Interviewer: The target is a CAP domain-containing protein from an Acidobacteriota bacterium: MRIVSLLGLILGTFFSSNLGLPAGPPDPSAVEKAVHAKINAYRLENGLDRLRWDERLAEQARSHSRRMARREVPFGHSGFRERVRATGVKFSASAENVGENQGYDDPVAQAVEGWLNSKGHRENIEGRYNLTGVGVARTRDGTFYFTQIFMLTRPSE

The starting nanobody, numbered sequentially along its chain, is: QVQLVETGGGLVQPGGSLKLSCAASGSIYPIDEMGWYRQAPGKQRELVATMDSGGVTKSEDSVKGRFTISRDNAKNTVYLQMNSLKPEDTAVYYCNAWVFGTPAIEYWGQGTQVTVSS

In silico complex, binder last:
């Protein structure tokens, strides 16, 4: 058992334990970035341009995922037009994917694969967009809620 | 990818009429709602009129009785008949379309200028 301690003492080490590295289920912000990376890897493999992360989209996506996790709104796209307009981004097209999962070893892979195996969700992922944001929330029982917003903006944006 | 293209804008005298048209070409989903917004210089974009696929309309009070929205669902095209035009109607008019549910998608056109001037 060396549990370890001591050093642990050292403890403090103060520092390996400070890193917030994934010793347990990943936190929502790490899951957001992992989804983004996996979507862009898919897009590049399919000859599509990478999507740029935009925090305005991510904040709206995150808010929706939190509201679904808190059961303040049903799972789905309720309020979509309000969310995308609330970003303040001028866009010619915007789309949204939502997902939920629980109990998977890799919730990111499951969410993205689930979207890619759904024609409508896959078409959003493959769409002509230049901006995106991902928002994730997790419930106490370990359910993840995912929202991804996509936008095509005009060149001055 | 769907593209909205507005036509029918231009210069018109007060009291005149224009008909705007907007086609949502390339959509693989039924368009659930189409409509028109406008933005005058220095102002925010505001609703003018919308129509859903069932023919239900909504319009801004300042245009009721003067503007009529119509739709051809088979062509994914929306029209705005604008009568009794006033200088206050001067703006860029934007087409809007969106698809409810899955997928959830909203589109905006690039806009067409309407200028009402003597």
């Amino acid at each position: 058992m060396r549990i370890v301690s001591l050093l642990g003492l050292i403890l403090g080490t103060f520092f390996s334990s400070n890193l917030g590295l994934p010793a347990g289920p990943p936190d929502p912000s790490a899951v957001e970035k992992a989804v983004h990376a996996k979507i862009n890897a898919y897009r590049l493999e399919n000859g599509l341009d990478r999507l740029r992360w935009d925090e305005r989209l991510a904040e709206q996506a995150r808010s929706h995922s939190r509201r679904m996790a808190r059961r303040e709104v049903p799972f789905g796209h309720s309020g979509f037009r309000e969310r995308v307009r609330a970003t303040g981004v001028k866009f010619s097209a915007s789309a949204e994917n939502v997902g939920e999962n629980q109990g998977y070893d890799d919730p990111v892979a499951q969410a993205v694969e689930g979207w890619l195996n759904s024609k409508g969700h896959r078409e959003n992922i493959e769409g002509r967009y230049n901006l995106t944001g991902v928002g994730v929330a997790r419930t106490r029982d370990g359910t993840f809620y995912f929202t991804q917003i996509f936008m095509l903006t005009r060149p001055s944006e | 990818q769907v593209q909205l293209v507005e036509t029918g804008g231009g210069l018109v005298q007060p009291g005149g009429s224009l008909k705007l048209s907007c086609a949502a070409s390339g959509s693989i989903y039924p368009i659930d709602e189409m409509g028109w917004y406008r933005q005058a210089p220095g102002k925010q974009r505001e609703l003018v009129a919308t129509m859903d696929s069932g023919g239900v309309t909504k319009s801004e009070d300042s245009v009721k009785g003067r503007f009529t929205i119509s739709r051809d669902n088979a062509k994914n095209t929306v029209y705005l008949q604008m009568n009794s035009l006033k200088p206050e109607d001067t703006a860029v008019y934007y087409c809007n379309a969106w698809v409810f549910g899955t997928p959830a998608i909203e589109y905006w056109g690039q806009g067409t200028q309407v200028t009402v001037s003597s």

Designer: All structures and changes in binding here are computed predictions, unconfirmed by measurement.

Interviewer: How does the first candidate fare, with T102V and I105S in CDR3?

Designer: It ranks higher and becomes the parent sequence. Serine keeps isoleucine's contact with target A95 using less bulk. T102 rests against target H121, whereas valine only grazes H121 and H77. Binder Q1 gains contact with target Y129, and binder P103 with target G120 and N124. The loop may settle better, though neither mutation can take sole credit.

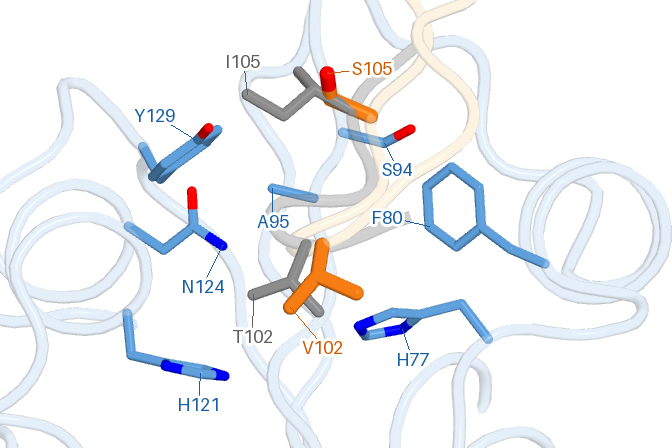
T102V and I105S near target H77, A95 and H121, with old side chains gray, new ones orange and target residues blue. Here and below, any dashes link polar atoms that lie close in one sampled model; the text follows the consensus of the predictions, so the two can differ.

Interviewer: What about I28S in CDR1 with W98F in CDR3?

Designer: The calculation favors the pair, and both carry forward. Position 28 only brushes target E123, before and after. Phenylalanine lies against target F80 and R81 just as tryptophan does, so the smaller ring seems sufficient, but the contacts don't explain the gain.

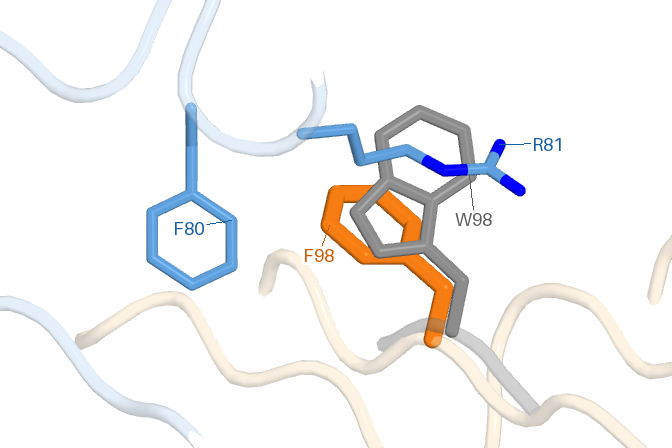
W98F beside target F80 and R81.

Interviewer: And A104P with E106D, both in CDR3?

Designer: They are predicted to be neutral, so the parent sequence stays. Proline still meets target H77 and F80 but, lacking an amide hydrogen, loses alanine's backbone hydrogen bond to target E96. Aspartate, though shorter, preserves glutamate's links to the target: a salt bridge to R85, backbone bonds to S94 and packing against F80 and F91.

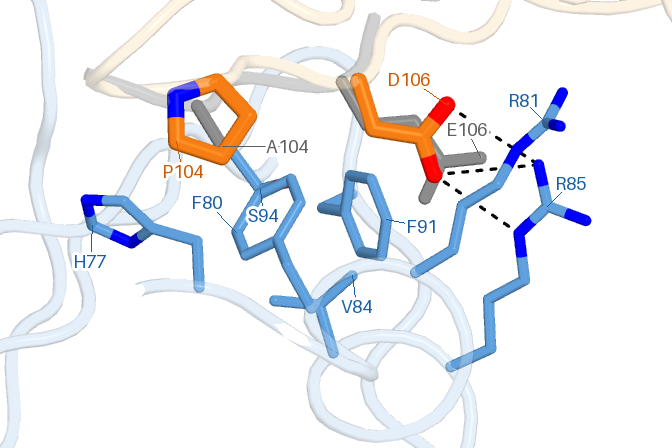
A104P and E106D with target H77, F80, R85, F91 and S94.

Interviewer: What happens with D32N in CDR1 and P103A in CDR3?

Designer: This candidate ranks about level and isn't kept. Neither residue at 32 engages the target steadily. Alanine trades proline's packing against target G120 and H121 for glancing contacts, while the backbone of binder V102 gains hydrogen bonds to target H77 and H121. Those changes may offset each other.

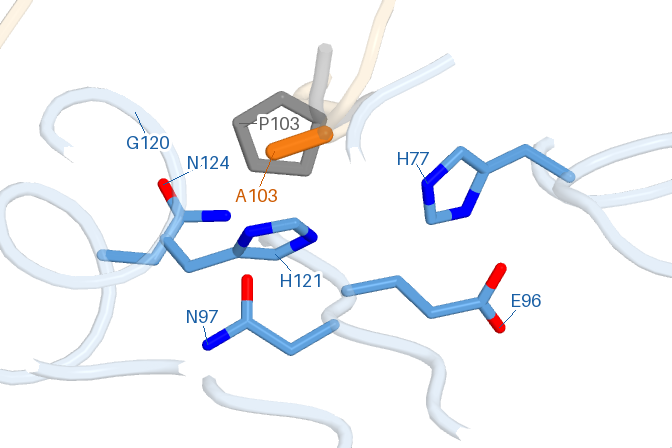
P103A among target H77, G120, H121 and N124.

Interviewer: How about Y29K in CDR1 with N96Y in CDR3?

Designer: That is predicted to be severely damaging. In the parent sequence, Y29 hydrogen-bonds to target E123 and the G120 backbone, and N96 just reaches target R85. The mutant can't be placed reliably on the target, so there are no new contacts to interpret, and either mutation could be responsible.

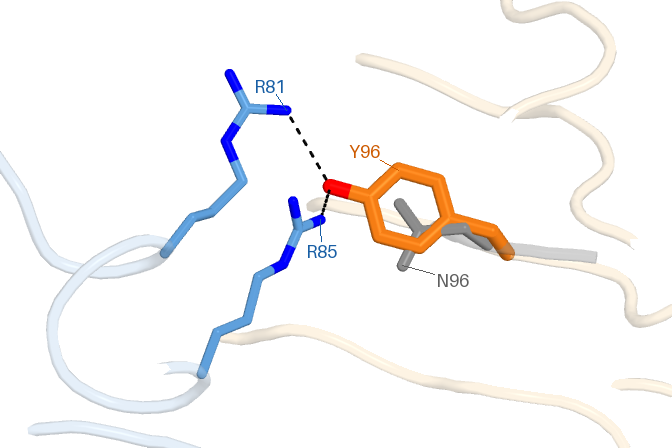
N96Y with target R81 and R85.

Interviewer: What do S28W and S105T do?

Designer: They are disfavored by the calculation. Tryptophan loses serine's faint contact with target E123 and finds no steady partner. Threonine still sits against target A95. Its extra methyl group may fit less comfortably, but the contacts give no clear cause.

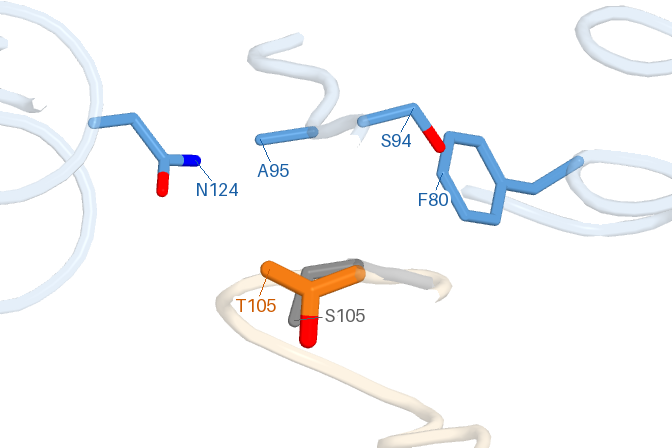
S105T near target S94, A95 and N124.

Interviewer: Suppose two tyrosines go in, F98Y and P103Y?

Designer: They are predicted to be tolerated, with no gain, and aren't adopted. Y98 retains the aromatic contact with target F80 and R81. Y103 keeps proline's contact with target G120 but not H121, and the backbone of binder V102 picks up a hydrogen bond to target H77.

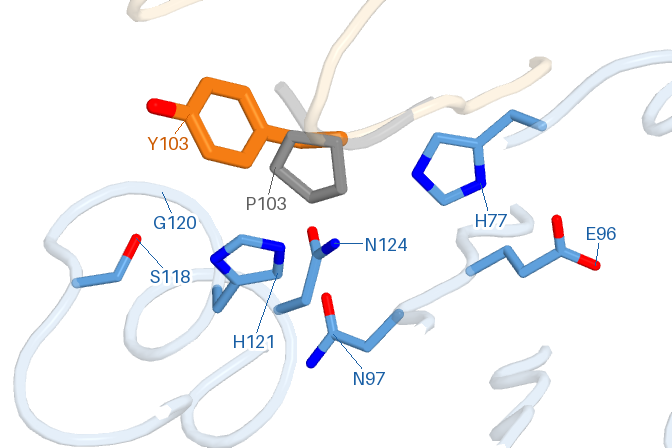
P103Y near target H77, G120 and H121.

Interviewer: And F98Q together with S105F?

Designer: That candidate ranks far lower. Glutamine contacts target R81 but gives up F80, a natural partner for an aromatic ring. F105 still meets target A95, yet binder E106 loses a hydrogen bond to target S94, and binder Q1 loses target A93 and Y129. Both the missing ring and the added bulk could contribute.

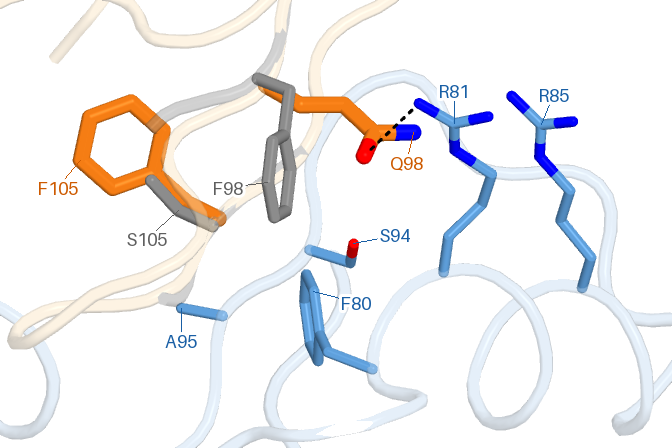
F98Q and S105F with target F80, R81, S94 and A95.

Interviewer: Where do Y29F and S105R land?

Designer: They rank lower than the parent sequence. Without its hydroxyl, residue 29 loses its hydrogen bonds to target G120 and E123. Arginine stays against target A95, forms a salt bridge with target E123, and hydrogen-bonds to target N124 and the G120 backbone. These additions apparently don't repay the lost bonds or the cost of confining a long, flexible side chain.

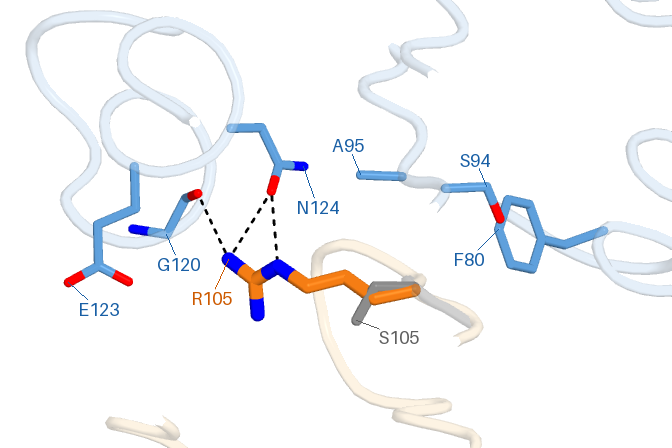
S105R with target A95, G120, E123 and N124.

Interviewer: What is the prediction for P103F with S105W?

Designer: They are strongly disfavored. F103 keeps target G120 but loses H121, and W105 still contacts target A95. Binder Y29 loses its bond to target E123, and binder Q1 again loses target A93 and Y129. Since tyrosine at 103 is tolerated in another pairing, tryptophan at 105 is the likelier cause.

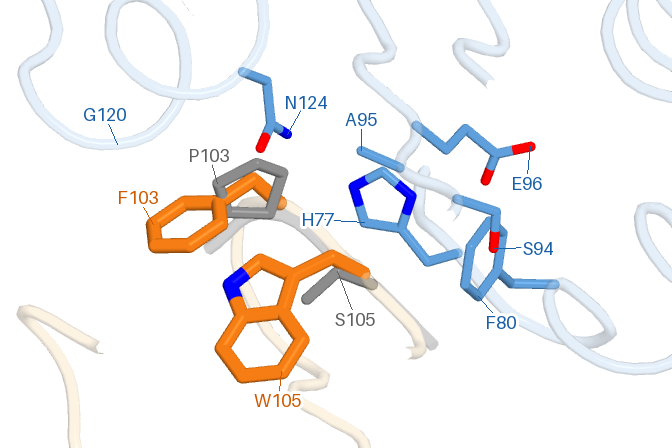
P103F and S105W near target H77, A95 and G120.

Interviewer: What if F98W and S105I restore two starting residues?

Designer: The pair is predicted to be highly deleterious. The direct partners don't change: target F80 and R81 for position 98, and target A95 for 105. However, binder Q1 loses its packing against target A93 and Y129 and its hydrogen bond to the target R128 backbone, suggesting a disturbance that spreads to the nanobody's N-terminus.

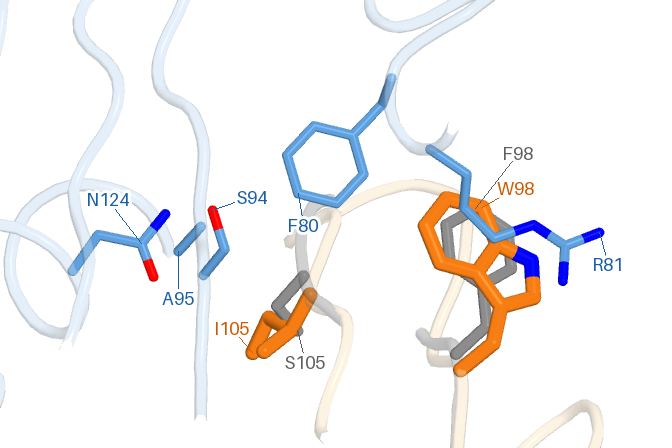
F98W and S105I beside target F80, R81 and A95.

Interviewer: And F98W with S105T instead?

Designer: This also ranks lower, though less steeply. Tryptophan here keeps target R81 but not F80, threonine keeps target A95, and binder P103 loses target G120. This candidate differs from the previous one only at 105, so in that background the calculation prefers threonine to the larger, more hydrophobic isoleucine.

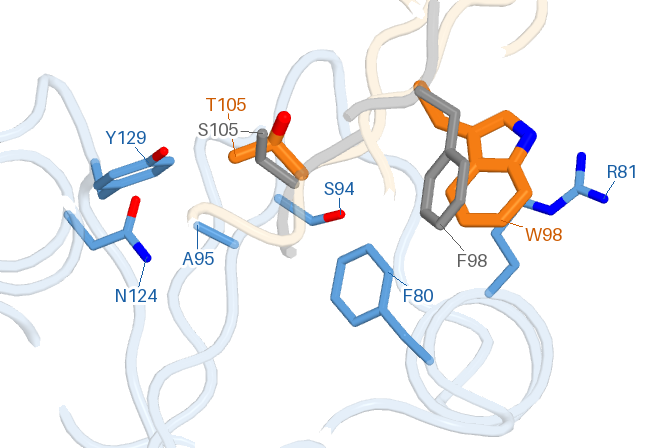
F98W and S105T beside target F80, R81 and A95.

Interviewer: How do F100V and P103S in CDR3 fare?

Designer: They are predicted to be advantageous, and both join the parent sequence. F100 has no steady target contact, while valine lightly touches target H77. Serine exchanges proline's packing against target G120 and H121 for a hydrogen bond to target N124. Binder V102 now nestles against target H121 and makes backbone hydrogen bonds to it and target H77. Removing proline may free the loop, but those backbone bonds also appear in the neutral P103A candidate, so serine's own bond or the change at 100 may matter too.

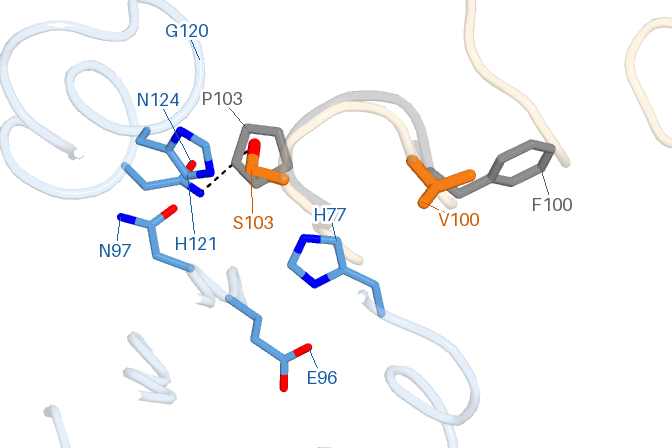
F100V and P103S with target H77, H121 and N124.

Interviewer: From that parent sequence, what about V102I and S105V?

Designer: The calculation heavily disfavors them. Isoleucine preserves the backbone bonds to target H77 and H121, and V105 still contacts target A95. In the framework, Y37 gains contacts with target R81 and R85, while Q110 loses its hydrogen bond to target R154. That hardly explains so large a drop, although it fits a preference for serine at 105.

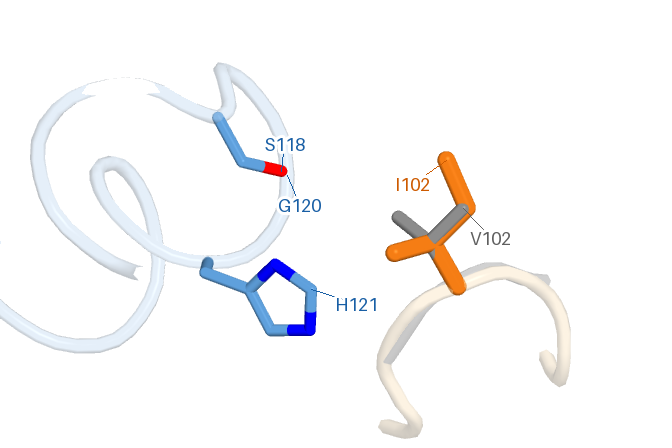
V102I near target S118, G120 and H121.

Interviewer: What does F98W do alongside S105R?

Designer: The combination is predicted to be deleterious. Tryptophan retains target F80 and R81, and arginine again adds bonds to target G120, E123 and N124. Binder Y29 loses its hydrogen bond to target E123 despite keeping its hydroxyl, so arginine may compete for the same partner.

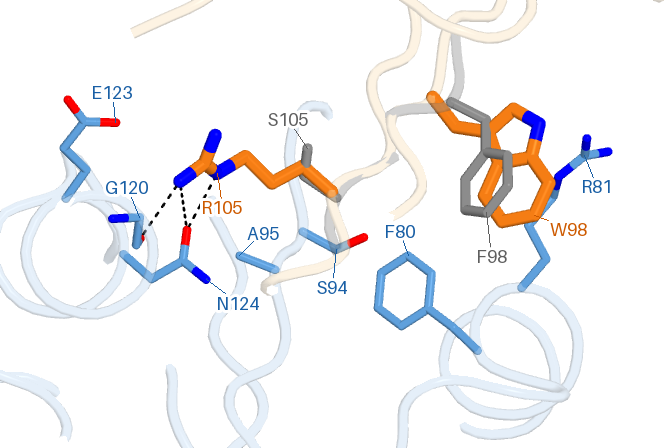
F98W and S105R with target F80, R81, G120, E123 and N124.

Interviewer: And G101P in CDR3 with S105H?

Designer: This candidate ranks far lower. Histidine keeps target A95 and adds a hydrogen bond to target N124. Proline loses glycine's slight contact with target H77, and binder V102 loses its backbone bonds to target H77 and H121. Proline may distort the loop, but its effect can't be separated from histidine's.

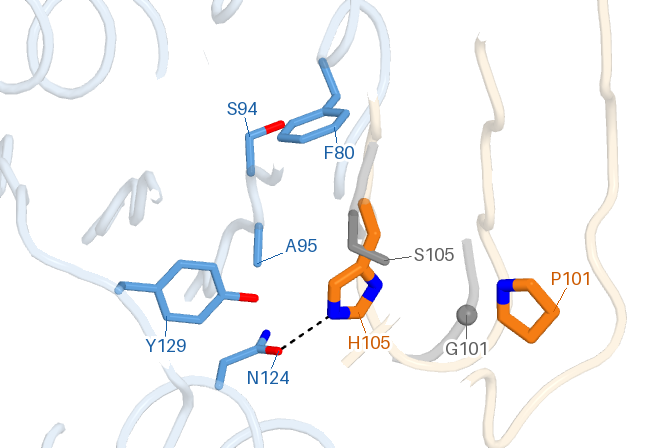
G101P and S105H with target F80, A95 and N124.

Interviewer: Which design is best overall?

Designer: The one carrying I28S, W98F, F100V, T102V, P103S and I105S. It ranks far higher than the start, with a confidently predicted interface: QVQLVETGGGLVQPGGSLKLSCAASGSSYPIDEMGWYRQAPGKQRELVATMDSGGVTKSEDSVKGRFTISRDNAKNTVYLQMNSLKPEDTAVYYCNAFVVGVSASEYWGQGTQVTVSS

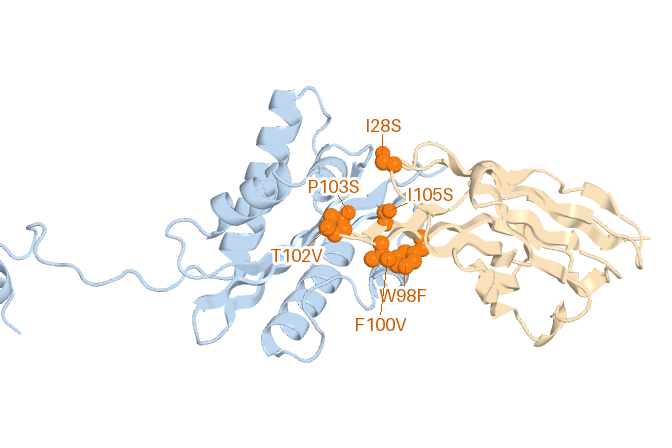
The whole final complex, with the target pale blue, the binder pale orange and side chains that differ from the start as orange spheres.

Interviewer: So what does this target want from a binder?

Designer: The predictions favor an extended stretch pairing with the target's strand, with binder A104, E106 and W108 making backbone bonds to target E96, S94 and S92. Acidic side chains complement the nearby arginines: binder E33 pairs with target R81, and glutamate or aspartate at 106 with target R85. Binder position 98 suits an aromatic ring against target F80 and R81, with phenylalanine retained and tyrosine tolerated.

At the loop tip, they favor V102 with its backbone bonded to target H77 and H121, and a small polar S103 reaching target N124. Around the edges, binder Y29 bonds to target E123, and binder Q1 lies against target R128 and Y129.

The most consistent preference is serine at 105, facing target A95. Every candidate that enlarges it ranks lower, even with extra polar bonds, though each carries a second mutation. The predictions therefore argue against bulk or branching there, and counsel caution about replacing Y29, removing the ring at 98 or putting proline at 101.